User: The target is a Cytophagales protein annotated as a viral A-type inclusion protein.

Its sequence is: MSTTLKTALFVSALLVGACGSKNQEHGHDHEHGHDHEHPAADGSPNQALGEEVMKVHDEVMPKMNDIYKLKEGLKKKLSETGVADDKKKEIEQTITQLDSASDGMMVWMRAFNPQPDSLDEEKTREYLENEMEKVKKVQENIQQAIAKAEAIH

The starting minibinder is: MTPKDRKKAEEAKKMLEEAVRKNDRIMMFRVIQKLYKLFEKGEETGDKELLEFVKQQLEILKKEIKKRFPPSYPLAQLLIKEIDEVLKKLQ

In silico complex, binder last:
């Protein structure tokens, strides 16, 4: 039983406003982020949104190990004698789903640009909103694949 | 290398150094993302200095991953495979 995916639904309530006392709001929002990149949010709305995307990434990356372990267990089950044909098909389909989910994360990770310099502020927001939607779908696919594999036992 | 790309390169380098110093595995995963984007930029623009920087940082990252994870650790194996694919293109 797992609806624990809901913890991923908490949008980061961390500050989207000013990045500490160094952020001067006028006259350099387009320059401030260029000189020094911080792992913490710097107070711009787009930087805060980008950090929210990266938090989902951080939650998903360790689950790749869970996928591998579950997949190896399912492969062991397939090699056992006496497994019914429809059970074998269920296990094979679940392994395929686990592979698809982990591949989706790797594809997303390669494509995501955390610093889309070539976009203006509005286009950057649209990009990051789209990427948030994508990475949440990747997270959901991973959770679903893991839950399905865990149900097989 | 453009001044903007040089700043991003320095930030990636500092993040890798911090991740190593703190033994922060999550930060190592974030660094790989930054290095992939710099690799793509270097390929797109033909910037050999940037590509050499990316090569050097990926070699460091691979070494640090190997130090911290046993050879059988699945995420480490996956990341090393991905790093090696990029390094092969940079040879």
């Amino acid at each position: 039983m797992s609806t624990t995916l809901k913890t991923a639904l908490f949008v980061s309530a961390l500050l989207v406003g000013a990045c500490g006392s160094k952020n001067q709001e006028h006259g350099h929002d387009h320059e401030h982020g260029h000189d020094h990149e911080h792992p913490a949010a710097d107070g711009s709305p787009n930087q805060a949104l980008g950090e929210e995307v990266m938090k989902v990434h951080d939650e998903v990356m360790p689950k790749m190990n869970d996928i591998y372990k579950l997949k190896e267990g399912l492969k062991k089950k397939l090699s056992e004698t006496g497994v019914a044909d429809d059970k074998k098909k269920e296990i094979e389909q679940t392994i395929t789903q686990l592979d698809s989910a982990s591949d989706g994360m790797m594809v997303w990770m390669r494509a995501f640009n955390p610093q889309p310099d070539s976009l203006d502020e509005e286009k950057t927001r649209e990009y990051l909103e789209n990427e948030m939607e994508k990475v949440k779908k990747v997270q959901e696919n991973i959770q679903q694949a893991i839950a399905k594999a865990e149900a097989i036992h | 290398m453009t001044p903007k790309d040089r700043k991003k390169a320095e930030e990636a380098k500092k993040m890798l150094e911090e991740a190593v110093r703190k033994n922060d595995r999550i930060m190592m995963f974030r660094v790989i993302q930054k290095l992939y984007k710099l690799f793509e930029k270097g390929e797109e623009t033909g910037d050999k200095e940037l590509l050499e920087f990316v090569k050097q940082q990926l070699e460091i990252l691979k070494k640090e991953i190997k130090k911290r994870f046993p050879p059988s650790y699945p995420l480490a194996q996956l990341l090393i495979k991905e790093i090696d694919e990029v390094l092969k293109k940079l040879q």

What site does the binder cover?

Model: It covers a mostly helical surface, where the target's Met54, Met61, Met64, Met106 and Met109 are flanked by acidic Glu51 and Asp58, basic Arg110, and a loop from Phe112 to Asp117. All structures and outcomes here are computed, and none is measured in an assay. Each mutant is built on and compared with the incumbent, the best design so far.

User: Binder Lys14 has no steady target contact, while Arg30 forms salt bridges with target Glu51 and Asp58 and rests on Met54. Would K14H with R30L be considered affinity-maturing?

Model: No, the pair erodes predicted affinity and is dropped. The mutant cannot be placed reliably on the target. Leucine cannot form salt bridges, a likely cause, though K14H may contribute.

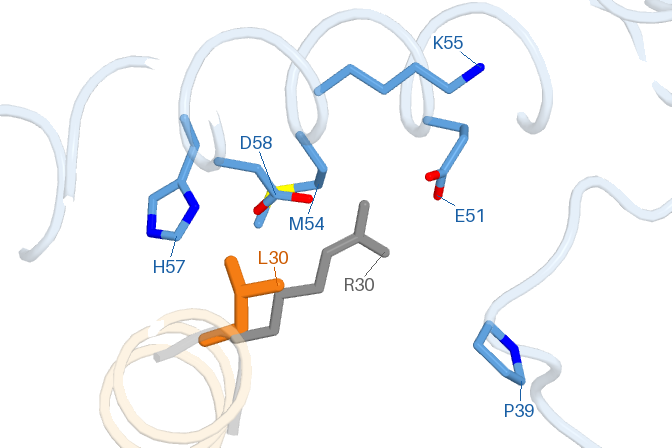
R30L laid onto the earlier pose near target Glu51, Met54 and Asp58, with the old side chain gray, the new one orange and target residues blue. Only one of the repeated predictions is pictured each time, with dashes for its possible hydrogen bonds; some don't hold up in repeat predictions, and the text doesn't count them.

User: Lys34, on binder helix 2, only grazes target Gln115. Evaluate the effect of K34R on affinity.

Model: Predicted affinity increases greatly, and this mutant becomes the incumbent. In a shifted pose, Arg34 lies against target Pro114 and Gln115 and hydrogen-bonds to the latter. Its broad guanidinium group probably suits this loop, outweighing the lost hydrogen bond from binder Tyr73 to target Asn65 and the lost packing of binder Glu82 against target Met106.

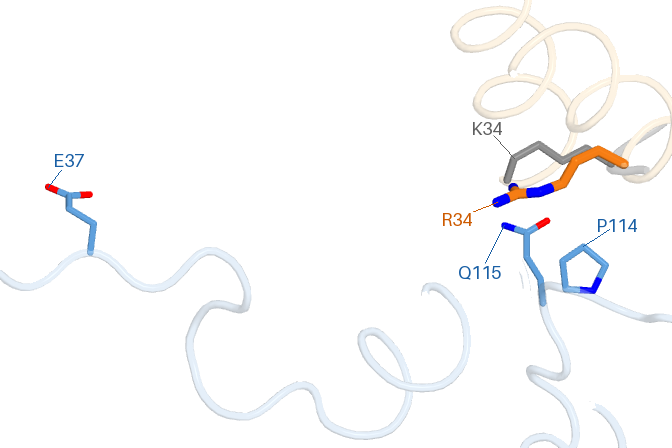
K34R beside target Pro114 and Gln115.

User: Lys4, on binder helix 1, brushes target Asp117. True or false: K4R would boost affinity.

Model: False; modelled affinity stays level, so Lys4 remains. Arg4 meets target Asp117 and hydrogen-bonds to His36, but these peripheral contacts apparently add little.

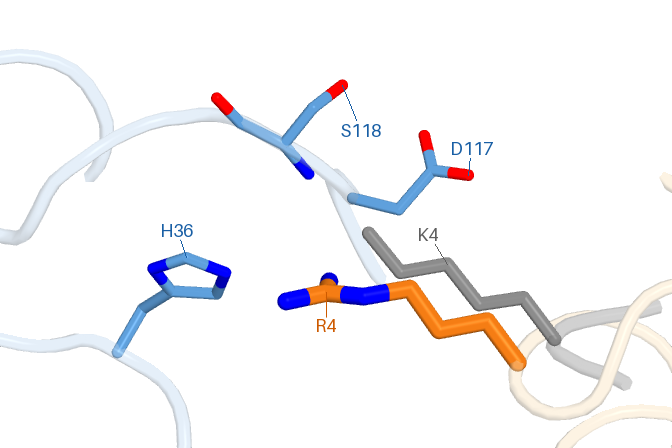
K4R near target His36 and Asp117.

User: Binder Arg30 still pairs with target Glu51 and Asp58 and touches Met54. How does R30K fare against the incumbent?

Model: It is predicted to fare far worse, with no dependable pose, so Arg30 stays. Positive charge alone seems insufficient. Arginine can donate hydrogen bonds across a wide, flat group, which may let it span the acids as lysine cannot.

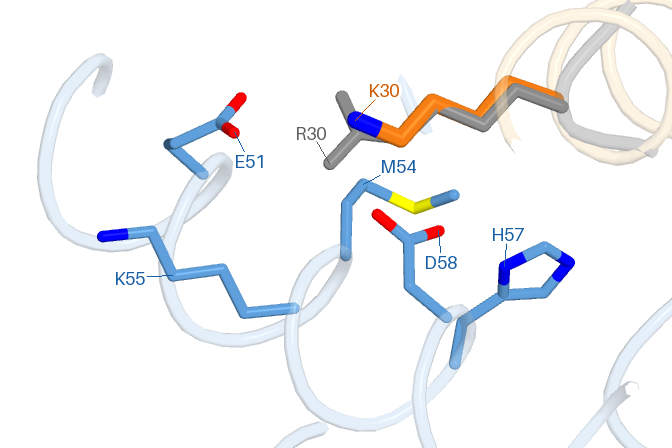
R30K laid onto the earlier pose near target Glu51, Met54 and Asp58.

User: Alongside those Arg30 salt bridges, binder Gln33 hydrogen-bonds to the backbone of target Met109. Explain how R30E with Q33K changes binding.

Model: The pair severely erodes predicted binding and is discarded. No convincing complex emerges. Glutamate would plausibly be repelled by the target's acids, but its effect cannot be separated from that of Q33K.

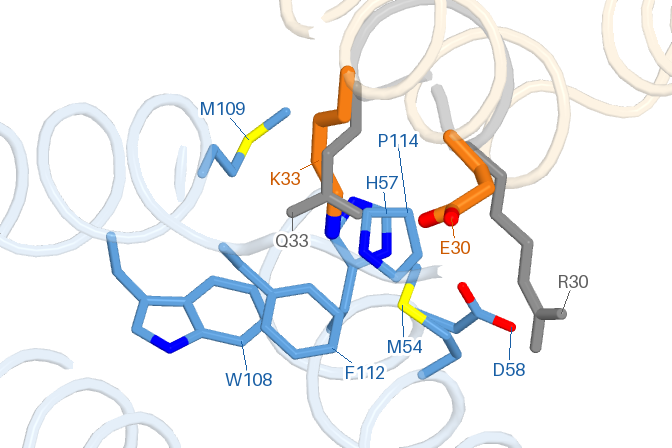
R30E and Q33K laid onto the earlier pose near target Met54, Asp58 and Met109.

User: Leu75, on binder helix 4, nestles against target Met61, Met64, Asn65 and Tyr68, and its backbone hydrogen-bonds to Asn65. If L75R were made, would binding suffer?

Model: Yes, binding is expected to suffer badly, so Leu75 stays. The pose moves, Arg75 merely skims target Met64, and binder Ile26 leaves target Pro62. This largely greasy patch probably cannot compensate for burying a charge.

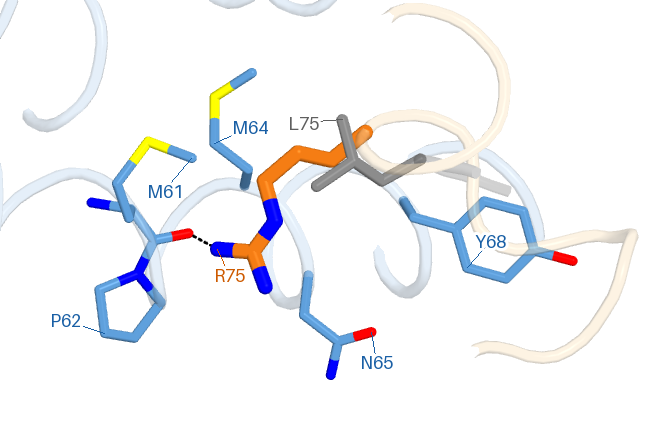
L75R among target Met61, Met64, Asn65 and Tyr68.

User: Lys37, on binder helix 2, hydrogen-bonds to the backbone of target Arg110 and Ala111 and touches Asn113. Would K37L count as affinity-maturing?

Model: No, it sharply erodes computed affinity and is not kept. In an altered pose, Leu37 contacts target Asn113 and Pro114, but its side chain cannot donate hydrogen bonds. The target's backbone carbonyls here seem to need a polar partner.

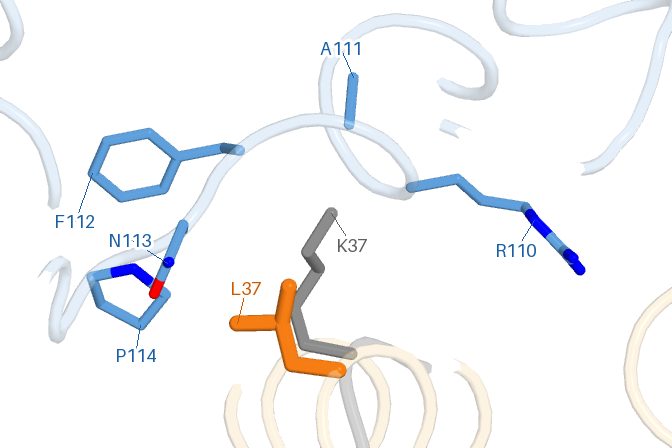
K37L beside target Arg110, Ala111, Asn113 and Pro114.

User: Tyr73, in a binder loop, leans on target Asn65. What effect does Y73H have on affinity?

Model: Predicted affinity increases, and Y73H is carried forward. His73 has no steady target contact, so its own contacts do not explain the gain. Repositioning may help: binder Ile26, Phe29 and Gln33 gain packing with target Met61, Met109 and Met54, respectively, although binder Leu75 leaves Met61.

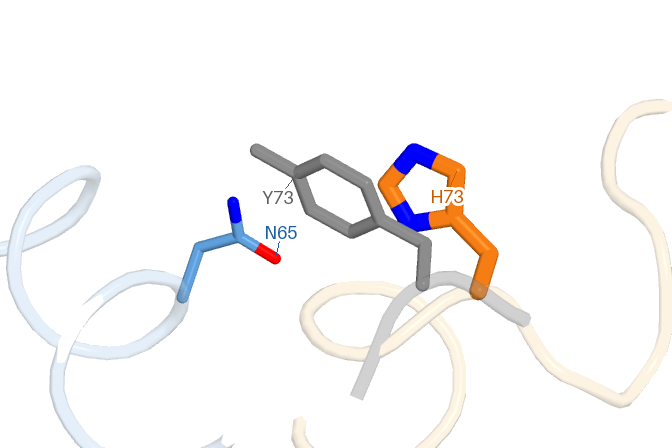
Y73H near target Asn65.

User: Lys7, on binder helix 1, has no lasting contact. Binder Gln33 touches target Met54, Met109 and Pro114 and hydrogen-bonds to the Met109 backbone. True or false: K7R with Q33K would boost affinity.

Model: False; predicted affinity falls steeply, and the incumbent stands. The mutant has no trustworthy pose. A charge at position 33, among the target's methionines, is the likelier culprit, though neither substitution is isolated.

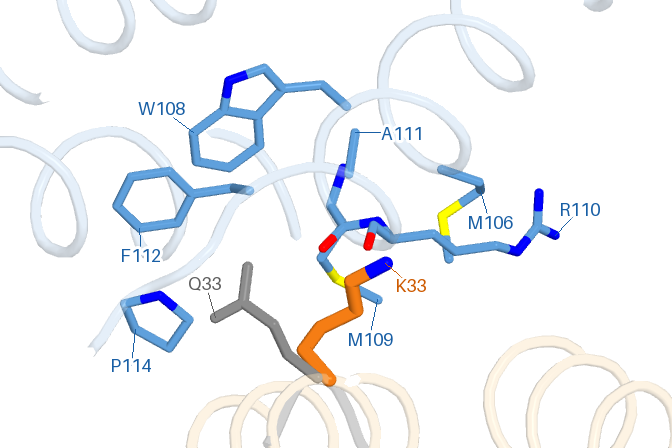
Q33K laid onto the earlier pose near target Met109, Phe112 and Pro114.

User: Given those same Gln33 contacts, how does Q33M fare against the incumbent?

Model: It fares about equally in the prediction, so Gln33 remains. Met33 gives up the hydrogen bond and lies against target Met54, His57 and Met109. As the pose adjusts, binder Leu75 regains target Met61, while binder Ile26 and Phe29 lose some packing. The gains and losses may cancel.

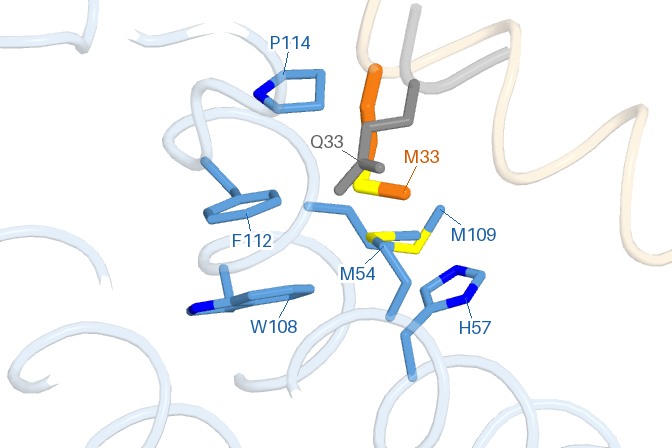
Q33M among target Met54, His57 and Met109.

User: Phe29, on binder helix 2, sits against target Met61 and Met109. How does F29S change binding?

Model: It boosts predicted binding and joins the incumbent. Ser29 hydrogen-bonds to target His57 and still touches Met61. The binder resettles, restoring the backbone hydrogen bond from its Leu75 to target Asn65, while its Gln33 and Leu75 shed some packing. A small polar group may fit beside the histidine better than a bulky ring.

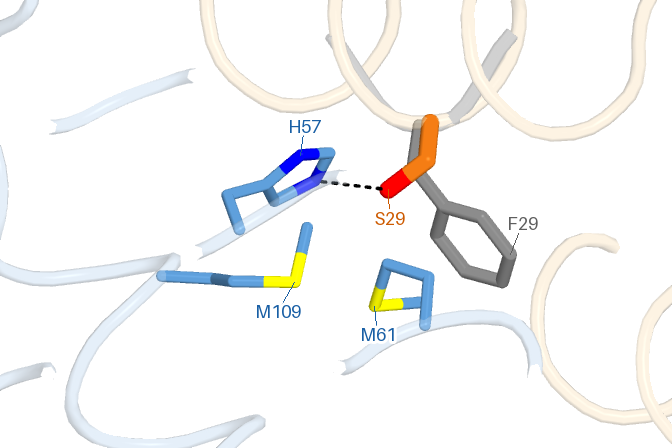
F29S near target His57, Met61 and Met109, with the old binder laid onto the new pose.

User: Binder Tyr36, on helix 2, rests on target Arg110, and binder Leu78, on helix 4, meets target Met64 and Met106. Would binding suffer with Y36R and L78Y?

Model: Yes, modelled binding suffers, and both are dropped. Arg36 still touches target Arg110, putting like charges together, and binder Lys81 also comes near that charge. Tyr78 contacts target Met61, Met106 and Met109, while binder Ile26 loses Met61. Repulsion is a plausible cause, but the larger ring may share the blame.

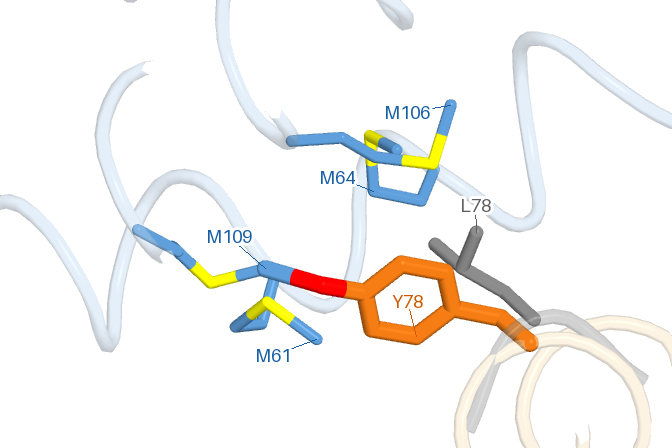
L78Y among target Met61, Met64, Met106 and Met109.

User: Binder Arg34 lies against target Gln115 and hydrogen-bonds to it. Would the reversion R34K mature affinity?

Model: No, it greatly erodes predicted affinity, so Arg34 stays. Lys34 holds no steady contact, and binder Lys4, Lys8 and Ile26 lose packing with target Asp117, Gln115 and Met61, respectively. This suggests that arginine steadies the interface beyond its own contacts.

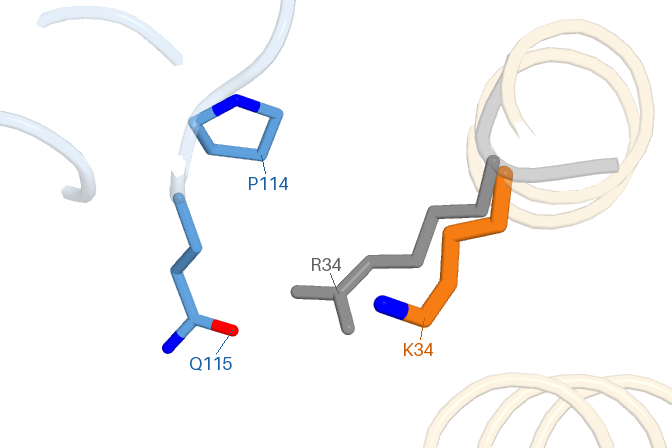
R34K beside target Pro114 and Gln115.

User: Binder Gln33 now hydrogen-bonds to the target's Met109 backbone and touches Pro114, while binder Leu78 meets target Met64 and Met106. Evaluate Q33L with L78V.

Model: Computed affinity decreases, and neither is kept. Leu33 contacts target Met54, Met109 and Pro114, Val78 reaches only Met106, and the shifted binder loses its Leu75 backbone hydrogen bond to target Asn65. Since Q33M is tolerated, losing glutamine's hydrogen bond may not be the whole explanation; valine's shorter reach could matter.

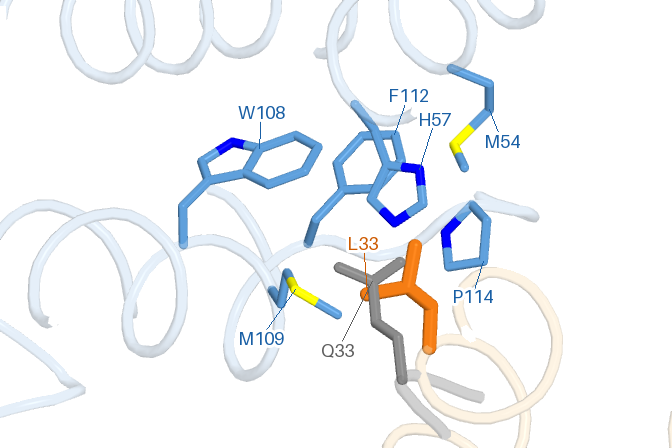
Q33L among target Met54, Met109 and Pro114.

User: Neither Arg25 nor Ile32, on binder helix 2, steadily touches the target. True or false: R25L with I32W would boost affinity.

Model: True, predicted affinity goes up, and both enter the incumbent. Trp32 spreads over target Met106, Met109 and Arg110, while Leu25 makes no steady contact. Binder Gln33 and Leu75 also gain packing with target Met109 and Met61, respectively. The large indole probably covers surface that isoleucine cannot reach, though R25L may contribute.

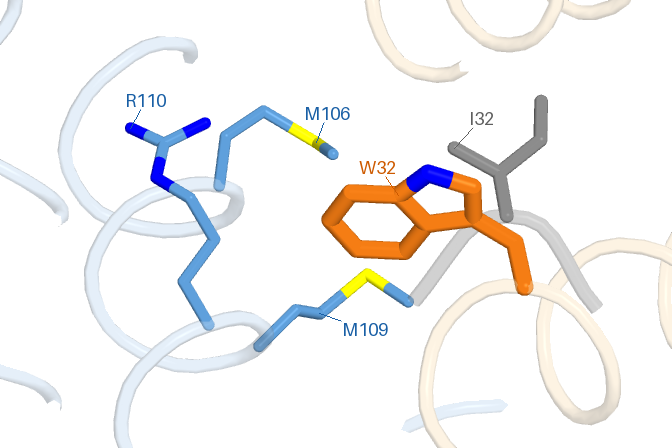
I32W beside target Met106, Met109 and Arg110.

User: Binder Ser29 hydrogen-bonds to target His57, and Glu85, on binder helix 4, now has no stable contact. How does S29R with E85N fare?

Model: It is predicted to fare far worse, leaving the incumbent in place. Arg29 presses against target His57, Met61 and Met109 without serine's hydrogen bond, the pose changes, and binder Trp32 loses target Met106. Excess bulk would fit with serine also beating phenylalanine here, but E85N cannot be ruled out.

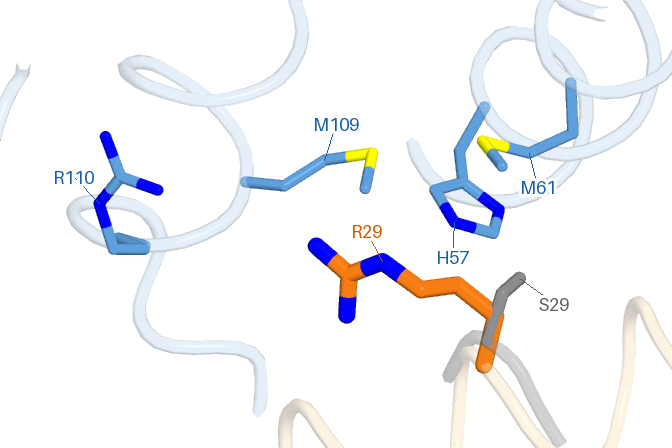
S29R among target His57, Met61 and Met109.

User: Glu40, on binder helix 2, makes only glancing contact with target Arg110. Explain briefly how E40Q changes binding.

Model: It leaves predicted binding as is, so Glu40 remains. Gln40 is just as marginal a partner for target Arg110, suggesting that this negative charge contributes little.

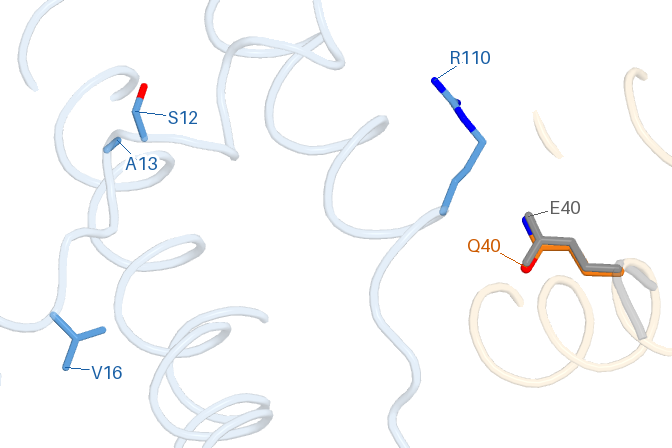
E40Q near target Arg110.

User: Binder His73 grazes target Asn65. Binder Leu75 contacts target Met61 and Met64, and its backbone hydrogen-bonds to Asn65. If H73S and L75I were made, would binding suffer?

Model: No, it is expected to hold steady, and the incumbent stays. Ser73 has no lasting contact, and Ile75 touches target Met61 and Asn65 without the backbone hydrogen bond. Binder Lys8 gains a hydrogen bond to the target's Gln115 backbone, while binder Leu78 leaves target Met64. Isoleucine probably preserves enough nonpolar packing.

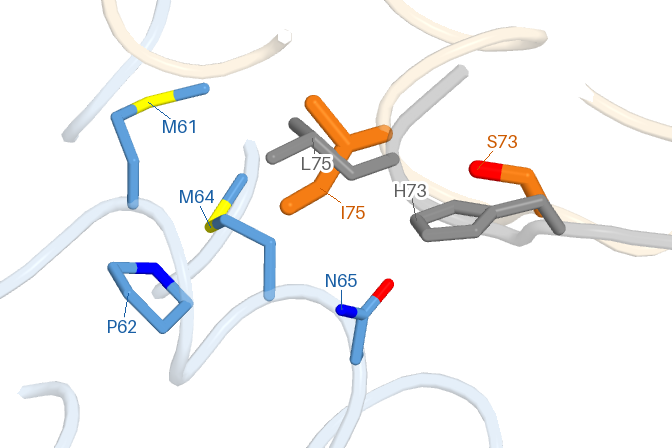
L75I and H73S near target Met61, Met64 and Asn65.

User: Which design ranks best overall?

Model: The one carrying R25L, F29S, I32W, K34R and Y73H, which ranks far above the start and has a confidently predicted interface.

Its sequence is: MTPKDRKKAEEAKKMLEEAVRKNDLIMMSRVWQRLYKLFEKGEETGDKELLEFVKQQLEILKKEIKKRFPPSHPLAQLLIKEIDEVLKKLQ

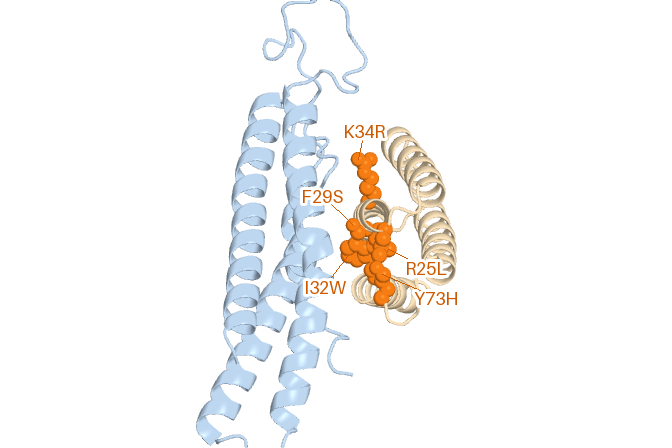
The final complex, with the target pale blue, the binder pale orange and side chains that differ from the start as orange spheres.

User: What does this target want from a binder?

Model: The predictions favor specific polar anchors on binder helix 2: Arg30 for target Glu51 and Asp58, Arg34 for target Gln115, and Lys37 for the backbone of target Arg110 and Ala111. They also favor a small polar residue at binder position 29, facing target His57. The target's methionines appear to suit nonpolar cover from binder Ile26, Trp32, Leu75 and Leu78. Binder position 33 accepts glutamine or methionine, and histidine beats tyrosine at 73, while Ile75 with Ser73 is tolerated.

They disfavor lysine at binder positions 30 and 34, leucine at 37 and arginine at 75. With less certainty, because the substitutions come in pairs, they also argue against leucine or glutamate at 30, lysine at 33, arginine at 29, resizing Leu78, and placing a positive charge beside target Arg110.